Mutating a minibinder against a Betaproteobacteria acetyltransferase

The target is an acetyltransferase from Betaproteobacteria, possibly one domain of it.

Target sequence: MTHPIAIAQAVRSACVAAALEGYERAQISGLCQEGAWEVAVDAIRMVDLKTVLQAMTENRPARCVHPVPQAPDPDSSTAAVPPPLNRDGF

Starting binder: SEIIKLIIAVIIFTIIEIIDKILNGANKKKLEEFAAATDDSYFNELAKSKEGIEAAIKSIEEILNDPEKRKKLSKHIRDLLEELLKILKEILN

Predicted starting complex, target first:
Amino acid sequence: MTHPIAIAQAVRSACVAAALEGYERAQISGLCQEGAWEVAVDAIRMVDLKTVLQAMTENRPARCVHPVPQAPDPDSSTAAVPPPLNRDGF
Amino acid sequence: SEIIKLIIAVIIFTIIEIIDKILNGANKKKLEEFAAATDDSYFNELAKSKEGIEAAIKSIEEILNDPEKRKKLSKHIRDLLEELLKILKEILN
């Protein structure tokens, strides 16, 4: 049986993640801040509790997928070297 | 069952916390800070007890009965608070 604290943490995390995702979707769609908050709240209502509970009952302690960060080596590009040319001097 | 009641209470408390951020004029950054927070002990103790559920009911009623807070919220969110209030009262029974 999964510990009640772990259940509460998983449900809260799912709700907050849904709210943040909903807020961001609303911003991309051009809604104002009030509209974005409403989408965020509605997203919490849509959290799939069966999926959250099933993930916990499978006894999988994975908190997130482990994406390997594949950032290319950070090249600090330097400014192009400007060649000084074409001076009229004898 | 007790687990189902806990889950419902946690969801409702999370909604109440977010509505409180709306009332305080929070922006997305405050939501991101709330999402990053992982303090679980207070939440879990409130969700387990009759007193915690009663506190959630009082919080919703305070919002709905305060004209200044009501007018900051859309009708959609006020209707949601009414629905949540009904659910919390059913949990107490």
């Amino acid at each position: 049986m999964t510990h009640p604290i772990a259940i509460a943490q998983a449900v809260r995390s799912a709700c907050v993640a849904a709210a943040l995702e909903g807020y961001e979707r609303a911003q991309i769609s051009g809604l104002c801040q009030e509209g974005a908050w409403e989408v965020a709240v509605d997203a919490i209502r849509m959290v799939d509790l069966k999926t959250v509970l099933q993930a916990m009952t499978e006894n999988r302690p994975a908190r997130c997928v482990h994406p390997v960060p594949q950032a290319p080596d950070p090249d600090s590009s330097t400014a192009a070297v400007p060649p000084p040319l074409n001076r009229d001097g004898f | 069952s007790e687990i189902i009641k806990l889950i419902i209470a946690v969801i409702i408390f999370t909604i109440i916390e977010i509505i409180d951020k709306i009332l305080n004029g929070a922006n997305k950054k405050k939501l991101e800070e709330f999402a990053a927070a992982t303090d679980d002990s207070y939440f879990n103790e409130l969700a387990k007890s009759k007193e915690g559920i009663e506190a959630a009911i009082k919080s919703i009623e305070e919002i709905l009965n305060d004209p200044e807070k009501r007018k900051k919220l859309s009708k959609h969110i006020r209707d949601l608070l009414e629905e949540l209030l009904k659910i919390l009262k059913e949990i107490l029974n």

Every structure and outcome here is a computed prediction, with no measurement behind it.

1. Do p.Asn27Tyr and p.Leu80Lys together leave binding increased, decreased or unchanged relative to the starting design? Prediction: decreased. The binder's loop residue Asn27 only grazes the target, while Leu80, in helix 6, rests against target Arg45. Lysine there could repel the arginine, but the mutant cannot be placed reliably on the target, and neither mutation can be blamed alone. The starting design remains the current lead.

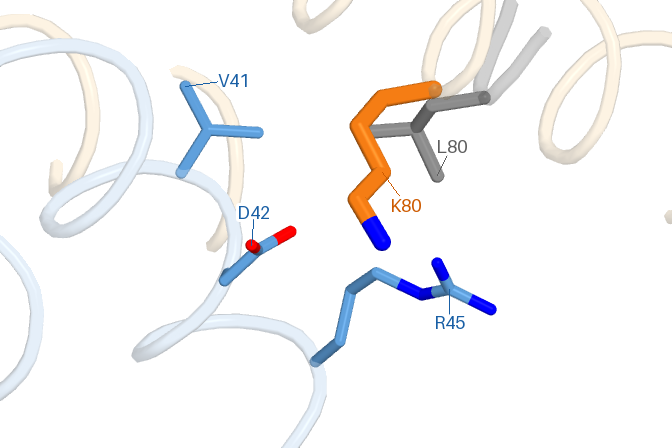
The p.Leu80Lys mutation, laid onto the earlier pose near target Val41, Asp42 and Arg45, with the old side chain gray, the new one orange and target residues blue. Dashes in these pictures mark polar contacts in a single prediction; the text goes by what most predictions agree on, which may be fewer bonds.

2. Is the p.Leu80Phe mutant affinity-enhancing, affinity-reducing or neutral? Prediction: affinity-reducing. Phenylalanine keeps binder position 80 hydrophobic, yet where leucine packed against target Arg45, the mutant yields no dependable model of the complex. A rigid aromatic ring may be too bulky for the space beside the arginine. The mutation is dropped.

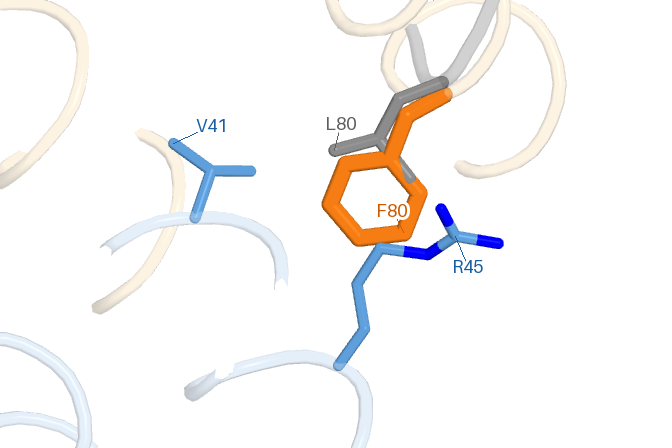
The p.Leu80Phe mutation beside target Val41 and Arg45.

3. What binding outcome is expected for p.Ile15Arg relative to the current lead? Prediction: likely impaired. Ile15, in the binder's first helix, makes a hydrophobic contact with target Ile44. With arginine, the bound arrangement becomes uncertain. Burying a charge against a nonpolar surface is costly, and nearby target Arg45 could add repulsion. Isoleucine stays.

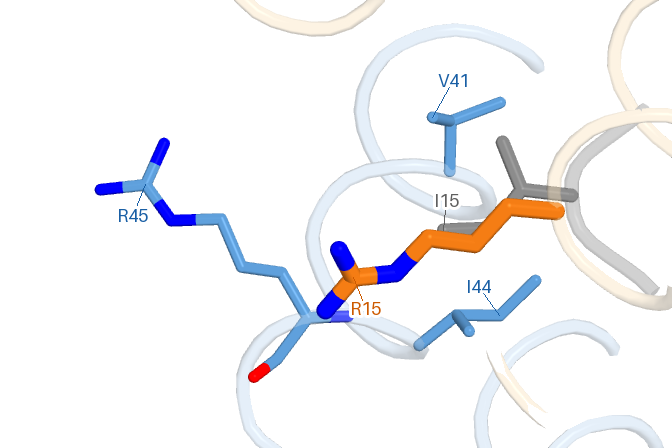
The p.Ile15Arg mutation with target Val41, Ile44 and Arg45.

4. With p.Ile22Val, does the binder become less sticky toward the target? Prediction: yes, less sticky. Binder Ile22 sits late in helix 1, against target Trp37. Valine is just one carbon smaller, but the mutant has no convincing placement on the target. The position may need a side chain long enough to reach the tryptophan ring, and valine is not adopted.

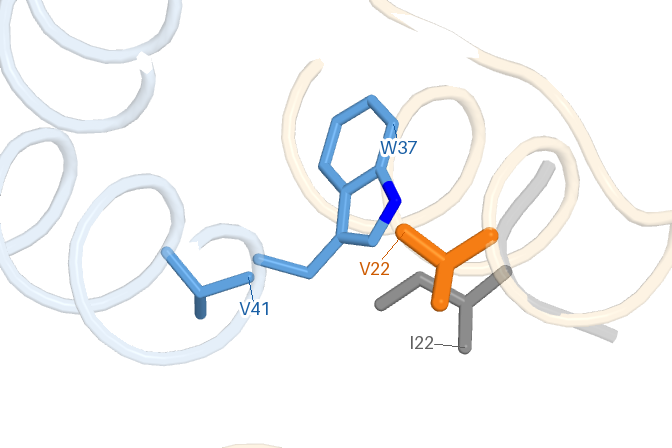
The p.Ile22Val mutation near target Trp37 and Val41.

5. Is the p.Asn44Leu mutant expected to keep, gain or lose binding? Prediction: likely to gain binding. In binder helix 3, Asn44 touches target Ile5, whereas leucine lies against target Ala8, Gln9 and Arg12. A nonpolar side chain plausibly suits the alanine and the carbon stems of the two polar residues. Elsewhere, binder Ile3 picks up target Pro4 and binder Ala26 packs against target Trp37, although binder Glu83 loses its salt bridge to target Arg45. This mutant becomes the current lead.

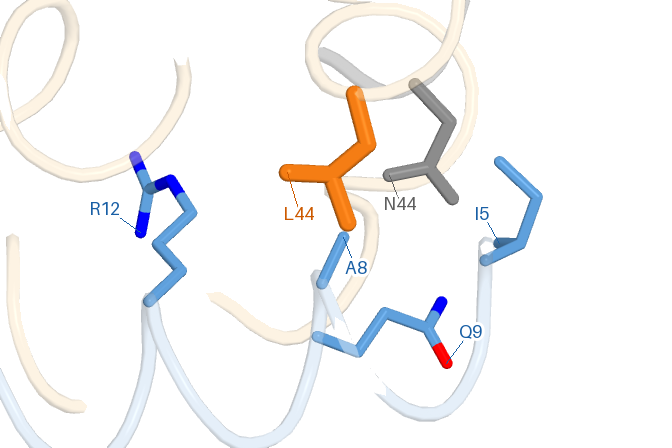
The p.Asn44Leu mutation with target Ile5, Ala8, Gln9 and Arg12, the old binder laid onto the new pose.

6. How does p.Leu80Ile affect the thermodynamic favorability of binding? Prediction: it goes up. Both isomers pack against target Arg45, but with isoleucine the salt bridge from binder Glu83 to that arginine returns. Branching closer to the backbone may hold the arginine where the glutamate can reach it, a fit that phenylalanine's ring may not offer. The current lead now carries p.Asn44Leu and p.Leu80Ile.

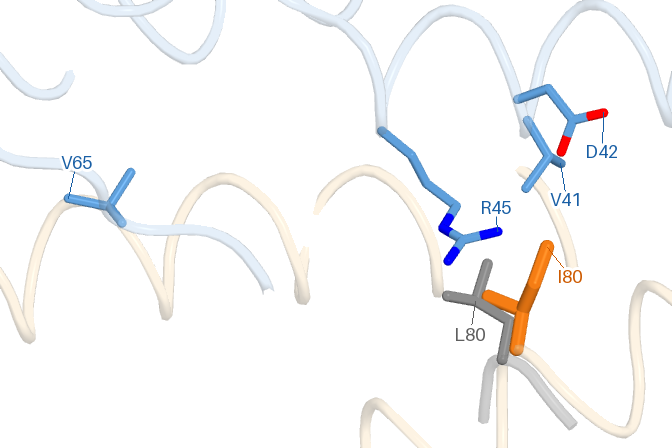
The p.Leu80Ile mutation among target Val41, Asp42, Arg45 and Val65.

7. Is binding increased, decreased or unchanged by p.Ile22Met? Prediction: essentially unchanged. Methionine takes over isoleucine's contact with target Trp37, consistent with a need for reach that valine did not meet. Added packing of binder Ile18 against target Ile44, and of binder Lys28 against target Leu20, brings no clear benefit. The current lead keeps Ile22.

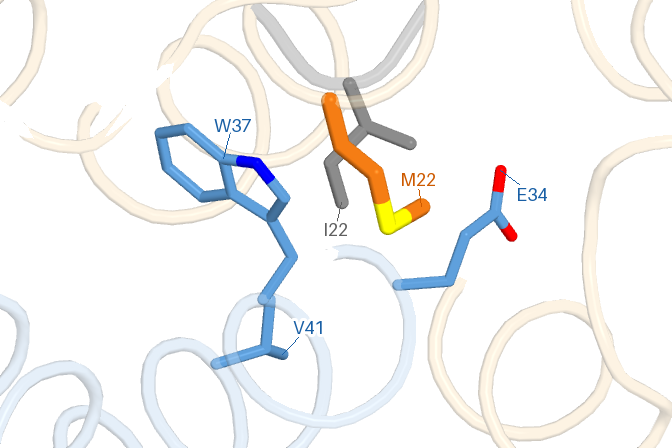
The p.Ile22Met mutation near target Glu34, Trp37 and Val41.

8. Is the mutant combining p.Val10Gln and p.Ile11Leu affinity-enhancing, affinity-reducing or neutral? Prediction: strongly affinity-reducing. In the middle of helix 1, binder Val10 covers target Ala8, Val11 and Arg12, and binder Ile11 meets target Val11, Cys15 and Leu49. No trustworthy complex emerges once both change. Polar glutamine may be ill suited to this largely greasy patch, and leucine's shape could also matter, but their effects cannot be separated. Both are discarded.

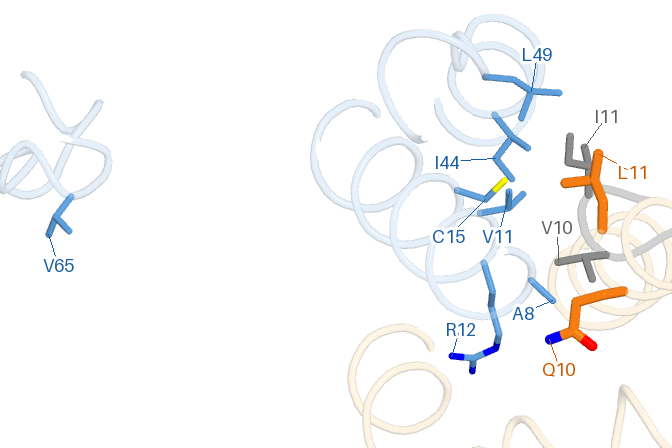
The p.Val10Gln and p.Ile11Leu mutations with target Ala8, Val11, Arg12, Cys15 and Leu49.

9. How should p.Asn27Gly bind relative to the current lead? Prediction: likely comparably. Asparagine and glycine alike only brush target Tyr23, Gln33 and Trp37, suggesting that the asparagine side chain contributes little from this loop. Binder Lys28 gains contact with target Leu20, while binder Ala26 stops packing against target Trp37. The mutation is not carried forward.

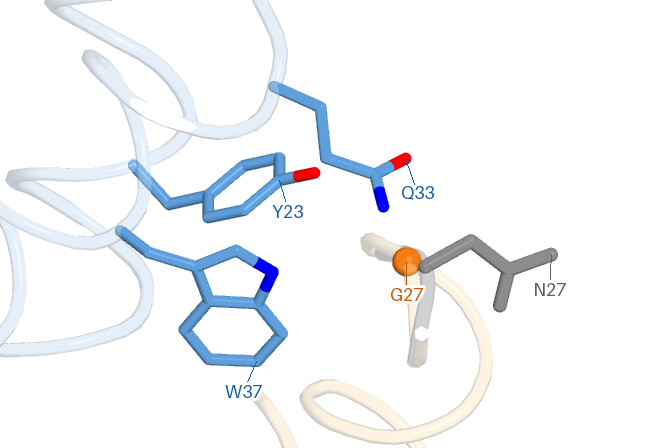
The p.Asn27Gly mutation near target Tyr23, Gln33 and Trp37.

10. Does p.Leu6Ala make the binder less sticky? Prediction: yes, less sticky. Leu6, early in binder helix 1, lies against target Pro4 and Ala8, while alanine makes no lasting contact. Its neighbors also let go: binder Ile3 loses target Pro4 and Ile7, and binder Val10 loses target Ala8. Leucine's bulk seems to help seat this end of the helix, and it is retained.

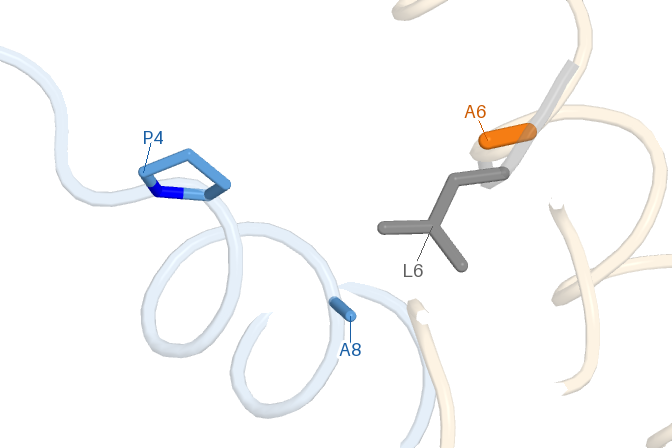
The p.Leu6Ala mutation beside target Pro4 and Ala8.

11. Should the p.Phe34His mutant keep, gain or lose binding? Prediction: likely to lose binding. Phe34, in binder helix 2, packs against target Arg12 and Val16. Histidine trades both contacts for a hydrogen bond to that arginine, amid mixed gains and losses elsewhere. Because water competes for hydrogen bonds, the new one may not repay the lost nonpolar contact. The current lead is unchanged.

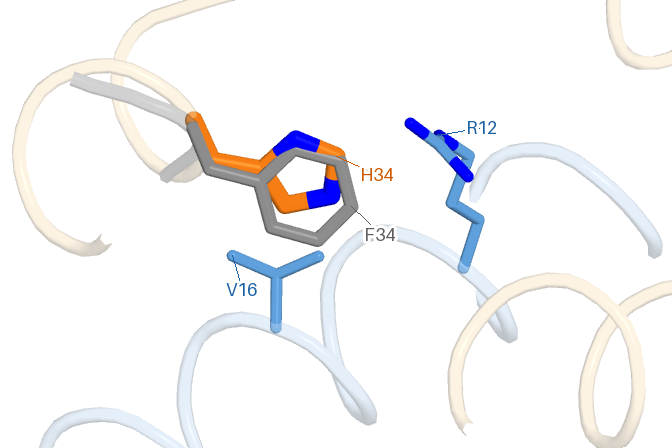
The p.Phe34His mutation with target Arg12 and Val16, the old binder laid onto the new pose.

12. What happens to the thermodynamic favorability of binding with p.Asp40Thr? Prediction: it goes down. From a binder loop, Asp40 hydrogen-bonds to target Gln9 and lies against target Arg12, forming a salt bridge. Threonine merely touches the glutamine. Losing the negative charge opposite the arginine, along with the hydrogen bond, is the likely cost. Aspartate stays.

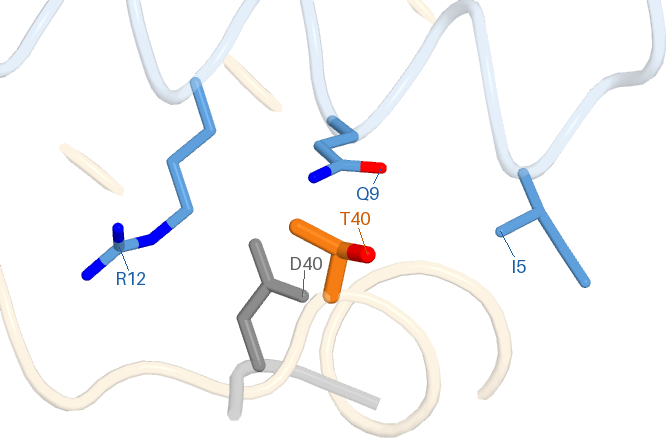
The p.Asp40Thr mutation near target Ile5, Gln9 and Arg12.

13. Does p.Lys28Glu leave binding increased, decreased or unchanged? Prediction: decreased. Lys28, in binder helix 2, rests on target Tyr23 and Glu24 and forms a salt bridge with the latter. Glutamate touches target Tyr23 and Gln27 and gains a backbone hydrogen bond to the tyrosine, but it sets a negative charge beside target Glu24. Turning attraction into repulsion probably outweighs the new contacts, and the current lead keeps lysine.

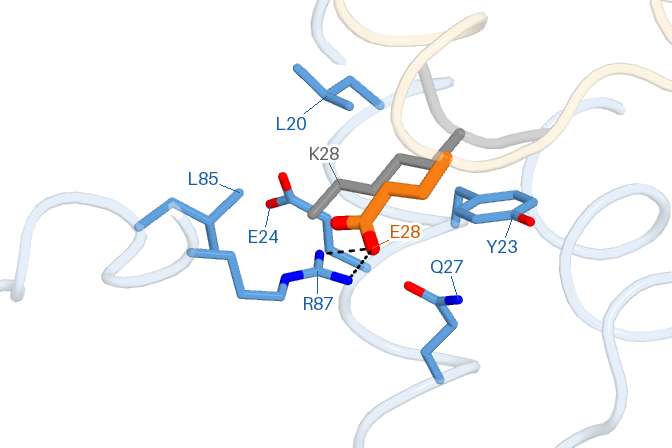
The p.Lys28Glu mutation with target Leu20, Tyr23, Glu24 and Gln27.

14. Would p.Ala26Tyr count as affinity-enhancing, affinity-reducing or neutral? Prediction: affinity-reducing. Binder loop residue Ala26 makes backbone hydrogen bonds to target Gln33 and Trp37 and nestles against the tryptophan. Tyrosine preserves all of this, and the only loss is a distant one, between binder Val10 and target Ala8. The local contacts do not explain the result. Alanine is kept.

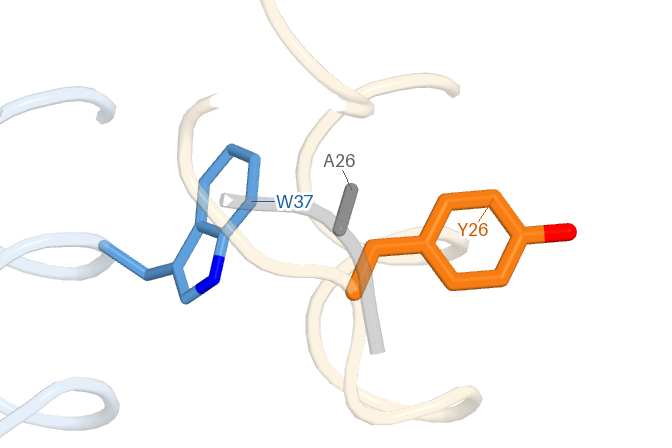
The p.Ala26Tyr mutation beside target Trp37.

15. What is the expected outcome of p.Ile11Val against the current lead? Prediction: likely comparable binding. Binder Ile11 reaches target Val11, Cys15 and Leu49, while the shorter valine holds only the cysteine. The position apparently tolerates a smaller branched hydrophobic residue, although the same substitution was unfavorable at binder position 22. With no clear gain, the current lead stands.

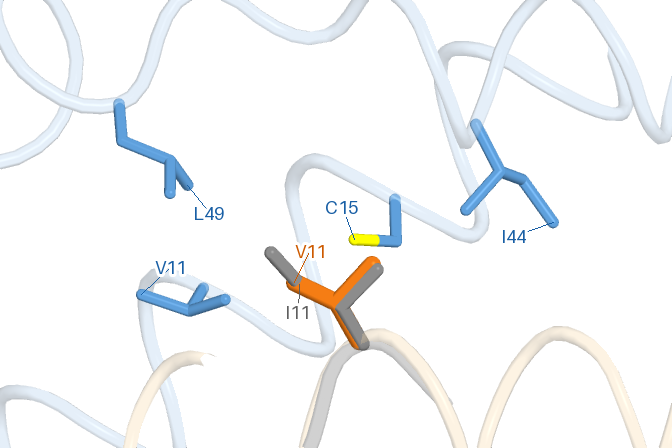
The p.Ile11Val mutation with target Val11, Cys15, Ile44 and Leu49, the old binder laid onto the new pose.

16. With p.Ile22Met and p.Leu84Asp together, does the binder become less sticky? Prediction: no, it becomes much stickier. Binder Met22 meets target Trp37 as isoleucine did, and position 84, in binder helix 6, has no persistent target contact before or after. Along helix 1, binder Thr14 gains a hydrogen bond to target Arg12, and binder Ile15 and Ile18 reach target Arg45 and Ala19 respectively, while binder Leu6, Val10 and Ile11 shed some packing. Since p.Ile22Met alone was neutral, Asp84 seems to matter, by itself or with methionine, perhaps by shifting how the binder's helices settle. Both mutations enter the current lead.

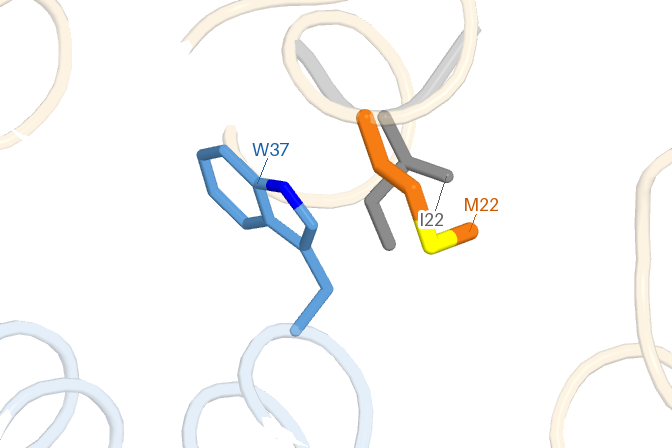
The p.Ile22Met mutation beside target Trp37, the old binder laid onto the new pose.

17. Is a mutant with p.Thr14Ile and p.Ile18Leu expected to keep, gain or lose binding? Prediction: likely to lose binding. At binder position 14, isoleucine still touches target Cys15 but replaces the hydrogen bond to target Arg12 with simple packing. At binder position 18, leucine keeps target Trp37 but swaps target Ala19 and Ile44 for Ala40 and Val41. Binder Glu17 also loses its salt bridge to target Arg12. Depriving that arginine of polar partners may be the problem, though neither mutation is tested alone. Neither is kept.

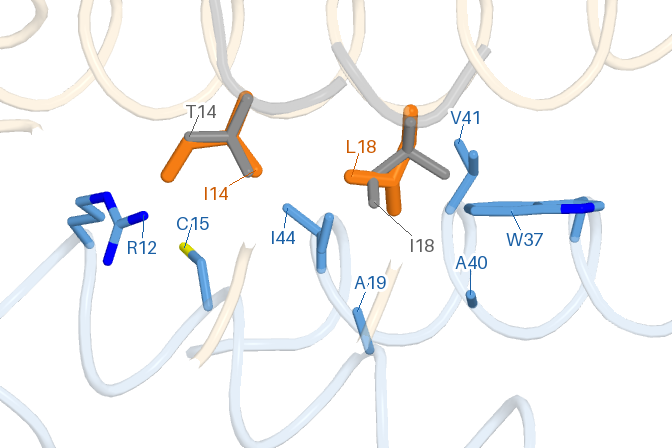
The p.Thr14Ile and p.Ile18Leu mutations with target Arg12, Cys15, Ala19, Trp37, Ala40, Val41 and Ile44.

18. How is the thermodynamic favorability of binding affected by p.Ala26Gln? Prediction: it goes down. Glutamine keeps the loop's backbone hydrogen bonds to target Gln33 and Trp37 but loses alanine's packing against the tryptophan. Binder Thr14 also gives up its hydrogen bond to target Arg12. Taken with the tyrosine mutant, this suggests that binder position 26 prefers a small side chain. Alanine remains.

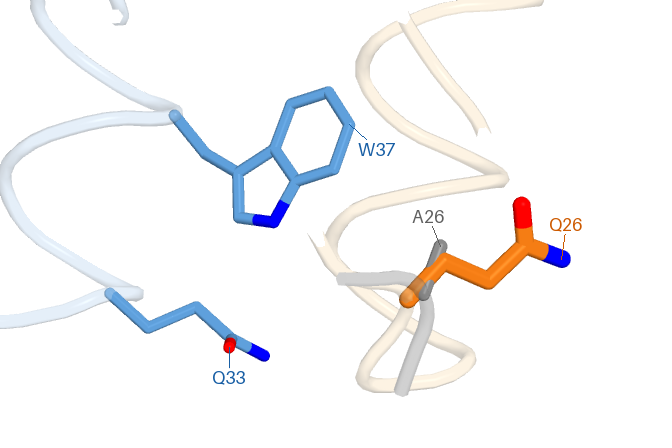
The p.Ala26Gln mutation near target Gln33 and Trp37.

The best design overall is mutant 16, which carries p.Ile22Met, p.Asn44Leu, p.Leu80Ile and p.Leu84Asp. Its interface is confidently modelled, and it is predicted to bind far better than the starting design.

Final binder: SEIIKLIIAVIIFTIIEIIDKMLNGANKKKLEEFAAATDDSYFLELAKSKEGIEAAIKSIEEILNDPEKRKKLSKHIRDILEEDLKILKEILN

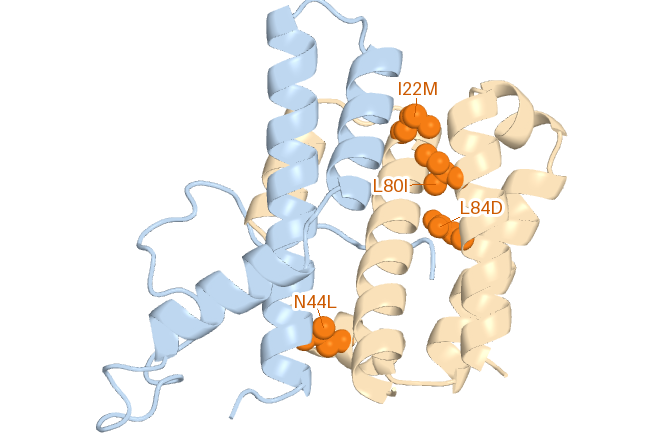
The whole final complex, with the target pale blue, the binder pale orange and the side chains that differ from the start as orange spheres.

So what does this target want? The predictions favor a largely hydrophobic face on binder helix 1, with Leu6, Val10, Ile11, Ile15 and Ile18 covering a target surface that includes Ala8, Val11, Cys15, Trp37 and Ile44. At binder position 22, they favor isoleucine or methionine to reach target Trp37. On the other binder helices, they favor Phe34 against target Val16, Leu44 against target Ala8 and Gln9, and Ile80 against target Arg45.

Around that packing, the predictions favor matched polar partners: binder Thr14, Glu17 and Asp40 for target Arg12, binder Lys28 for target Glu24, and binder Glu83 for target Arg45. Alanine suits binder position 26, with its backbone hydrogen bonds to target Gln33 and Trp37. Binder Asp84 is favored alongside Met22, apparently through an indirect effect.

The binder changes they argue against are shortening positions 6 or 22, enlarging position 26, and placing arginine at 15, histidine at 34 or phenylalanine at 80. They also disfavor removing the negative charge at 40 or reversing the positive charge at 28.